Interviewer: The target is PhnA protein from unclassified Deltaproteobacteria: MARGLDRHRERLEALSLLGKNLTRRAGAKCELCEGTVGKVAALEIPPLPEEPEIERCALLCESCHRVVDGGRLSPDDLRFLETSAWSDLPVVQVMSVRLLRRLAEDSVHWASSLLDSLYLSPEVEEWLKAK

The starting antibody Fv, with heavy (HC) and light (LC) chains each numbered sequentially, is: VH: QVQLQQSGAELVKPGASVKLSCKASGYTFTDYAMYWVKQRPGQGLEWIGEILPRRASTNFNEKFKSKATLTVDKSSSTAYMQLSSLTSEDSAVYYCTRMNYRDYWGQGTLVTVSA VL: DIQMTQSPASLSVSVGETVTITCRASENINNKLAWYQQKQGKSPQLLVYAASSLRDGVPSRFSGSGSGTQYSLKINSLQSEDFGSYYCQHYSVTTWTFGGGTKLEIK

Predicted complex (target, then binder):
Amino acid sequence: MARGLDRHRERLEALSLLGKNLTRRAGAKCELCEGTVGKVAALEIPPLPEEPEIERCALLCESCHRVVDGGRLSPDDLRFLETSAWSDLPVVQVMSVRLLRRLAEDSVHWASSLLDSLYLSPEVEEWLKAK
Amino acid sequence: QVQLQQSGAELVKPGASVKLSCKASGYTFTDYAMYWVKQRPGQGLEWIGEILPRRASTNFNEKFKSKATLTVDKSSSTAYMQLSSLTSEDSAVYYCTRMNYRDYWGQGTLVTVSA
Amino acid sequence: DIQMTQSPASLSVSVGETVTITCRASENINNKLAWYQQKQGKSPQLLVYAASSLRDGVPSRFSGSGSGTQYSLKINSLQSEDFGSYYCQHYSVTTWTFGGGTKLEIK
């Protein structure tokens, strides 16, 4: 019971420990745009599991971190989605599809076309259905 | 049909606070940042700050960091901006805007600070 | 803390003329620049992003150009519906800065 009051701190510590393994998986690059400029940081991609899992985290540069969280999109800056949407990593495909859907909602035609061509695994489909 | 409906005009006294609202519809509220912009009468635009509704994280123009507080109510898809310690320099139209590829703006809320 | 200096502050022109509005940034902004139009009594609307990319639906008589610290919005063959105010804006991941605006009046 008393340790339950520290669960937020424990989650942050768990995320910190995952950061080394995540950096190794990502090759120290942004896992969405593959950029090497600037700082990269881990982000948990919703819905959040009970405990942090590397499979549900991504290493992202500052700009990708913000767009994934709902920040302003510039379609010309997001052409990397034409590559990342085909990623073998479910978390990367989920992020890519969510961004493509936001672009398609605003009538960005290349995003709509890409969405129509994607083949999603059952795991990714279930993830996208969960909010 | 994305719409941002802002609250009505406010007439307030110096030193008071005011809370403005921006109700979003036609899209998934938690997927898009909300931005706030100030425009004094006959003058240009100033960015105030942003809020990312999913995590309620904020960024501010340094000029407005102590003036404005941004919050959201995810259940009603509504963003709020509270302005504190009002002075005549706070008299302006305030816009909320959702900027993705396309920009969508609220109609603006006029705040008048008068003794 | 990027400052945007926009000129001219106002301009009186006739339908059919070509106008150029300029915007200077205090440092290199790497084409992270937008242009907005605001008609009297209306909310602003995005015209150009990334210095030169027109938003879908914006007439081709509008064009943005520039790089580094110097940017321009050009309006060819001005139409009566083009009057109003124009603003440049530097945008980054965390900050926005608007220029002071240009009021475009139709003679």

Designer: All structures and outcomes here are computed predictions, untested by experiment.

Interviewer: What does HC Y104R do? The CDR-H3 tyrosine only grazes target D106.

Designer: It underperforms the starting design in silico. No reliable pose emerges, so the cause is unclear, but an acid nearby evidently doesn't guarantee that arginine helps.

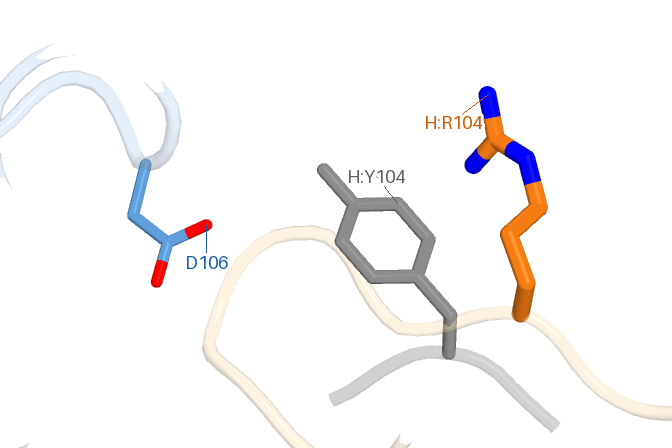
HC Y104R beside target D106, with the old side chain gray, the new one orange and target residues blue. Here and below, any dashes link polar atoms that lie close in one sampled model; a bond that most other predictions lack is treated as absent in the text.

Interviewer: HC R98, in the same loop, forms a salt bridge with target D106. What about R98K?

Designer: That is predicted to be damaging, and the complex has no dependable pose. Lysine keeps the charge, so arginine's reach and forked hydrogen-bonding tip probably matter.

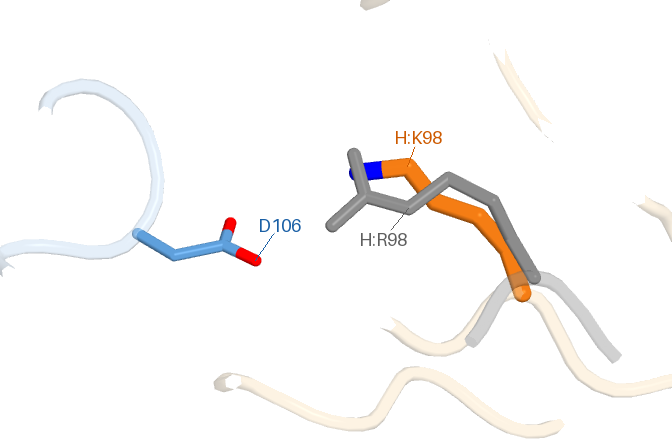
HC R98K with target D106.

Interviewer: And HC Y104H, back at the tyrosine grazing target D106?

Designer: It is predicted to be tolerated, with no advantage, so the template, our best design so far, stays. Histidine also just brushes D106, while HC R98 gains a salt bridge to target E105. This position may prefer a ring.

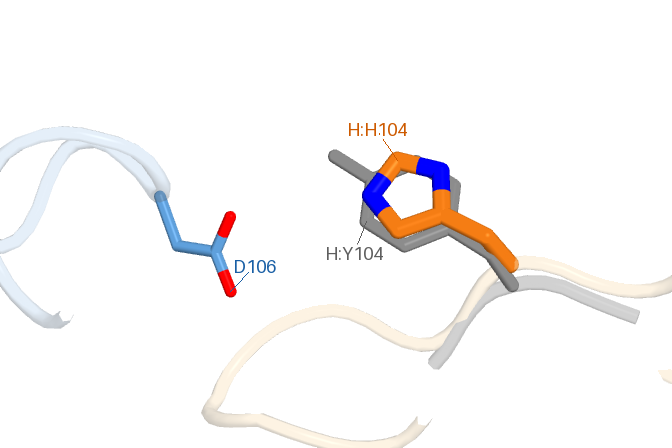
HC Y104H with target D106.

Interviewer: In CDR-H1, HC Y32 rests against target R102 and hydrogen-bonds to E105. How does Y32W fare?

Designer: It outperforms the template in silico and replaces it. Tryptophan lies against target L73 and R102. Its broader surface plausibly offsets losing the E105 bond, along with the bonds from LC Y36 and Q89 to target R72.

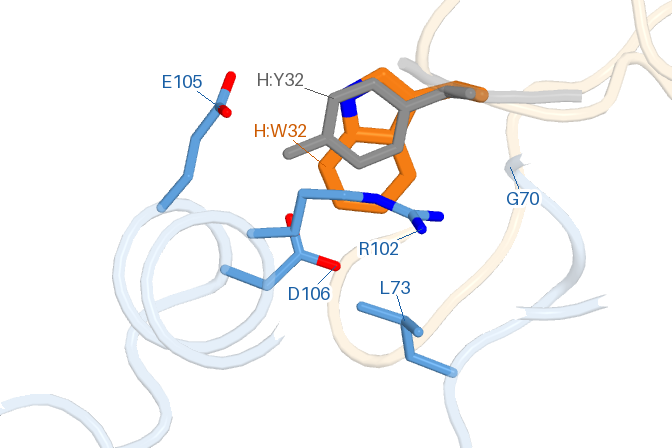
HC Y32W among target G70, L73, R102, E105 and D106.

Interviewer: HC N100, in CDR-H3, touches target L73 and hydrogen-bonds to its backbone and to D106. What happens with N100E?

Designer: The prediction is level, and the template is unchanged. Glutamate keeps the L73 bond and leans on target R72, but puts negative charge near D106. HC M99 gains a backbone bond to R72, while HC L52 leaves target D69. Gains and costs may cancel.

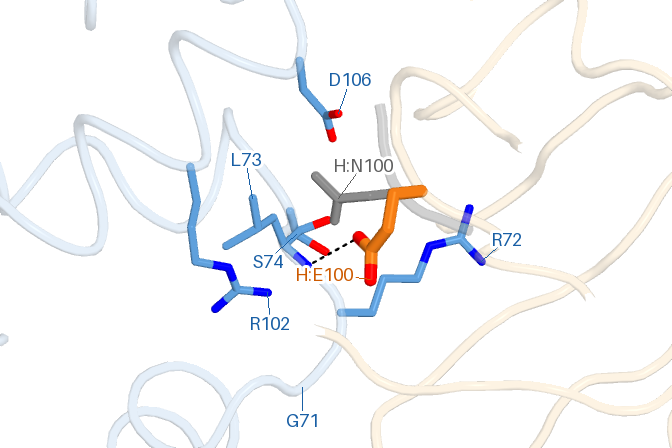
HC N100E near target R72, L73, R102 and D106.

Interviewer: What about HC R55Q? This CDR-H2 arginine lies against target D69 and forms a salt bridge with it.

Designer: The variant underperforms badly in silico, with no trustworthy pose. Neutral glutamine cannot supply that charge pair, which likely anchors the loop.

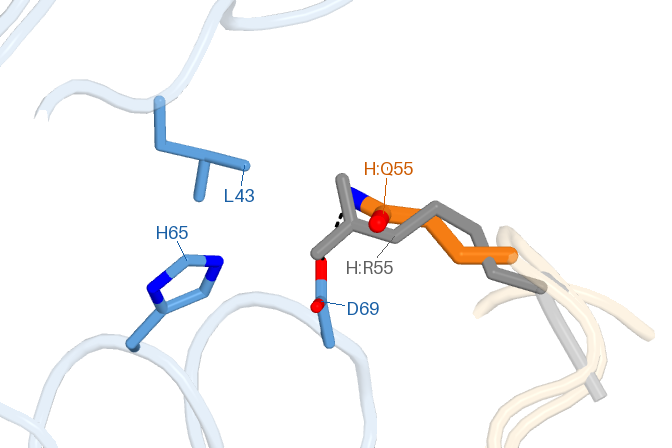
HC R55Q with target L43, H65 and D69.

Interviewer: Nearby, HC L52 sits against target D69 and G70. Does L52I change anything?

Designer: It is predicted to be advantageous and joins the template. Isoleucine also reaches target G71, and HC R54 gains a hydrogen bond to the D69 backbone. Earlier branching may fit better against the exposed backbone of these glycines.

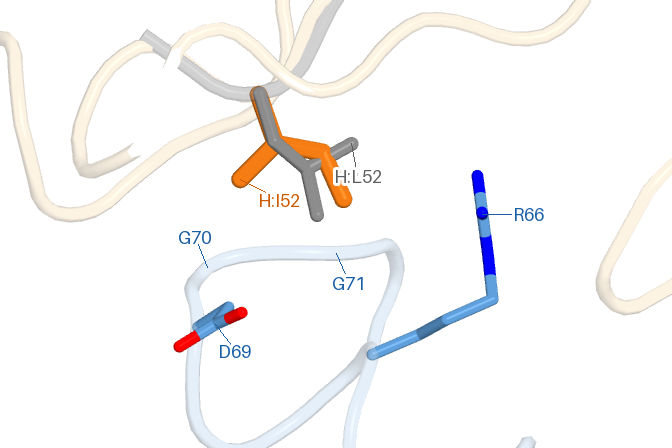
HC L52I with target R66, D69, G70 and G71.

Interviewer: HC N100 now touches and hydrogen-bonds to both target L73 and D106. What does N100K do?

Designer: It is predicted to be severely damaging, leaving no credible pose. Since glutamate is tolerated, length alone seems an unlikely cause. Positive charge near target R72 and R102 may be the problem, despite D106.

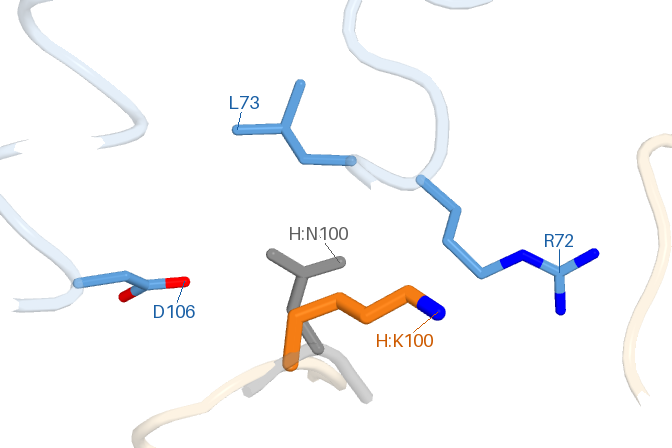
HC N100K with target R72, L73 and D106.

Interviewer: And replacing that same asparagine with serine, HC N100S?

Designer: This outperforms the template in silico and is carried forward. Serine keeps only the hydrogen bond to target D106, and HC I52 loses touch with target G71. The contacts don't explain the gain, though a small polar group may fit with less strain.

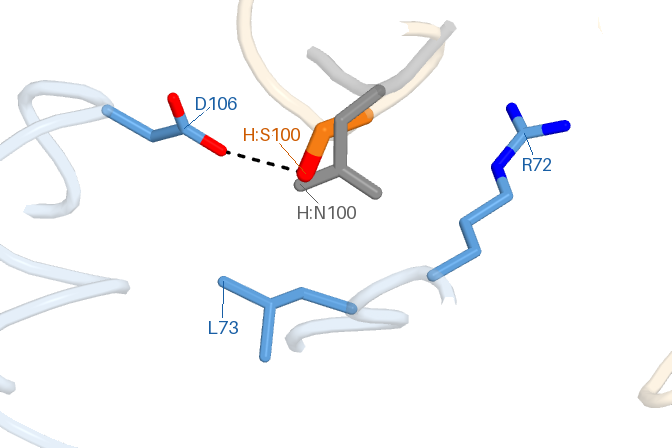
HC N100S with target R72, L73 and D106.

Interviewer: HC D31, in CDR-H1, bonds to target R102 through its backbone. How does D31G do?

Designer: It underperforms in silico, although that bond survives. Glycine may loosen the loop, or remove a helpful negative charge near the arginine.

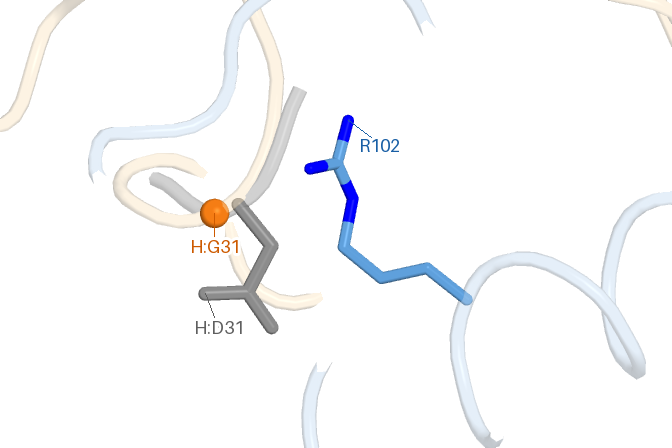
HC D31G with target R102.

Interviewer: Framework residue LC Y49 has no consistent contact with the target. What about Y49F?

Designer: It is predicted to be neutral and isn't retained. Phenylalanine settles against target P75, but that nonpolar contact apparently adds little.

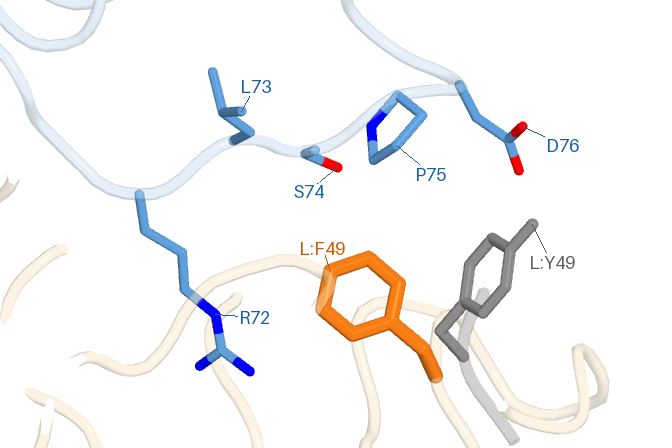
LC Y49F beside target R72, L73, S74, P75 and D76.

Interviewer: HC Y35, in CDR-H1, only skims target R72 at this point. What comes of Y35R?

Designer: The replacement is predicted to be highly damaging, and no convincing pose forms. It would bring positive charge toward target R66 and R72, so repulsion is a plausible cause.

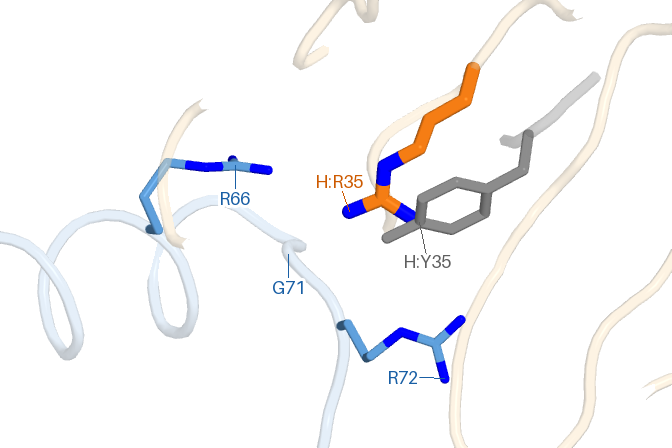
HC Y35R with target R66, G71 and R72.

Interviewer: Consider HC R98S, S100N and Y101T together. In the template, R98 pairs with target E105 and D106, and S100 hydrogen-bonds to D106. Y101 lies across target P75, D106, S107 and V108, with a backbone bond to D106.

Designer: The combination underperforms in silico. Asparagine and threonine both hydrogen-bond to target D106, and asparagine to the L73 backbone, but S98 has no lasting contact. The new bonds probably cannot repay the lost salt bridges and aromatic packing, though no single replacement can be blamed.

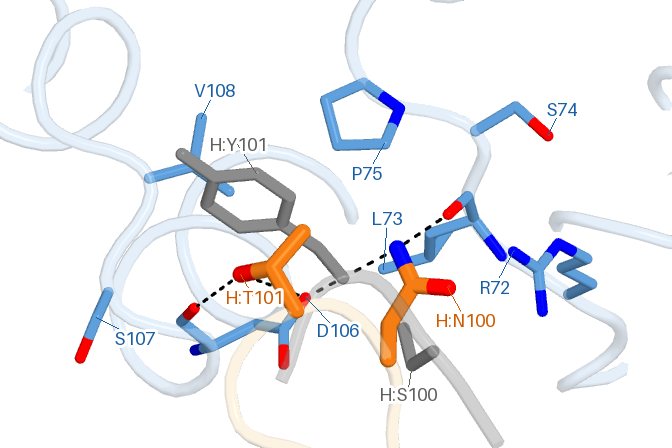
HC Y101T and S100N near target L73, P75, D106, S107 and V108.

Interviewer: And HC W32N and S57D with LC R55M? The tryptophan contacts target L73, R102, E105 and D106, while the other residues, in CDR-H2 and CDR-L2, have no stable target contact.

Designer: This variant outperforms the template by a wide margin in silico and takes its place. The pose shifts. HC N32 touches and hydrogen-bonds to target R102, HC T28 bonds to target E105, and HC D31 settles against target R102. Lost contacts include HC R98 with E105 and HC S100 with D106. HC D57 and LC M55 still make no lasting contact. The new pose or a more negative charge near the target's arginines may help, but the credit can't be divided.

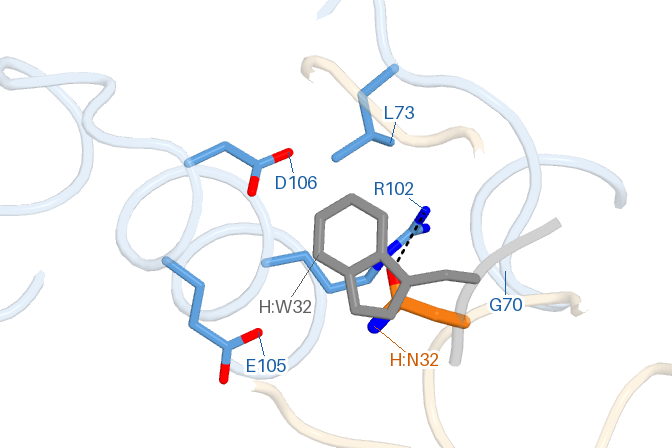
HC W32N among target G70, L73, R102, E105 and D106.

Interviewer: Which design is best overall?

Designer: That last variant, which far outperforms the start in silico and has a confidently predicted interface. It carries HC Y32N, L52I, S57D and N100S, plus LC R55M: VH: QVQLQQSGAELVKPGASVKLSCKASGYTFTDNAMYWVKQRPGQGLEWIGEIIPRRADTNFNEKFKSKATLTVDKSSSTAYMQLSSLTSEDSAVYYCTRMSYRDYWGQGTLVTVSA VL: DIQMTQSPASLSVSVGETVTITCRASENINNKLAWYQQKQGKSPQLLVYAASSLMDGVPSRFSGSGSGTQYSLKINSLQSEDFGSYYCQHYSVTTWTFGGGTKLEIK

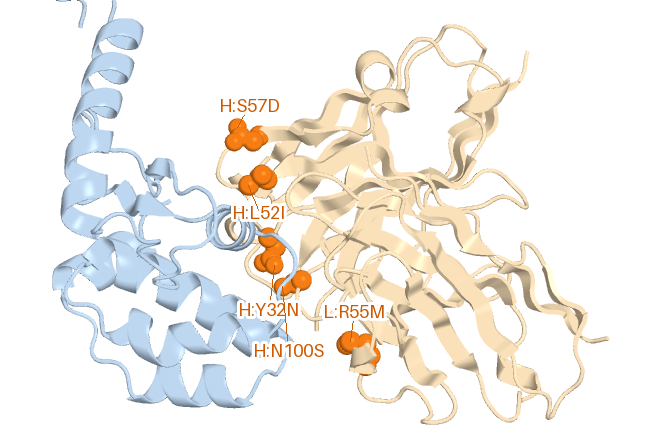
The final complex, with the target pale blue, the binder pale orange and side chains that differ from the start as orange spheres.

Interviewer: What does this target want from a binder?

Designer: The predictions favor arginines at HC 55 and 98, paired with target D69 and D106. In the final model, HC E50 and D103 pair with target R66 and R72, and R72 is also held by LC Y36, Q89, Y91 and W96. HC Y101 covers target P75 and V108, though it is never replaced alone.

They also favor isoleucine at HC 52, serine at HC 100 and aspartate over glycine at HC 31. At HC 32, facing target R102, tryptophan improves on tyrosine, and asparagine works alongside its companion replacements. They disfavor substituting the anchoring arginines, even with lysine at HC 98, and adding positive charge at HC 35, 100 or 104.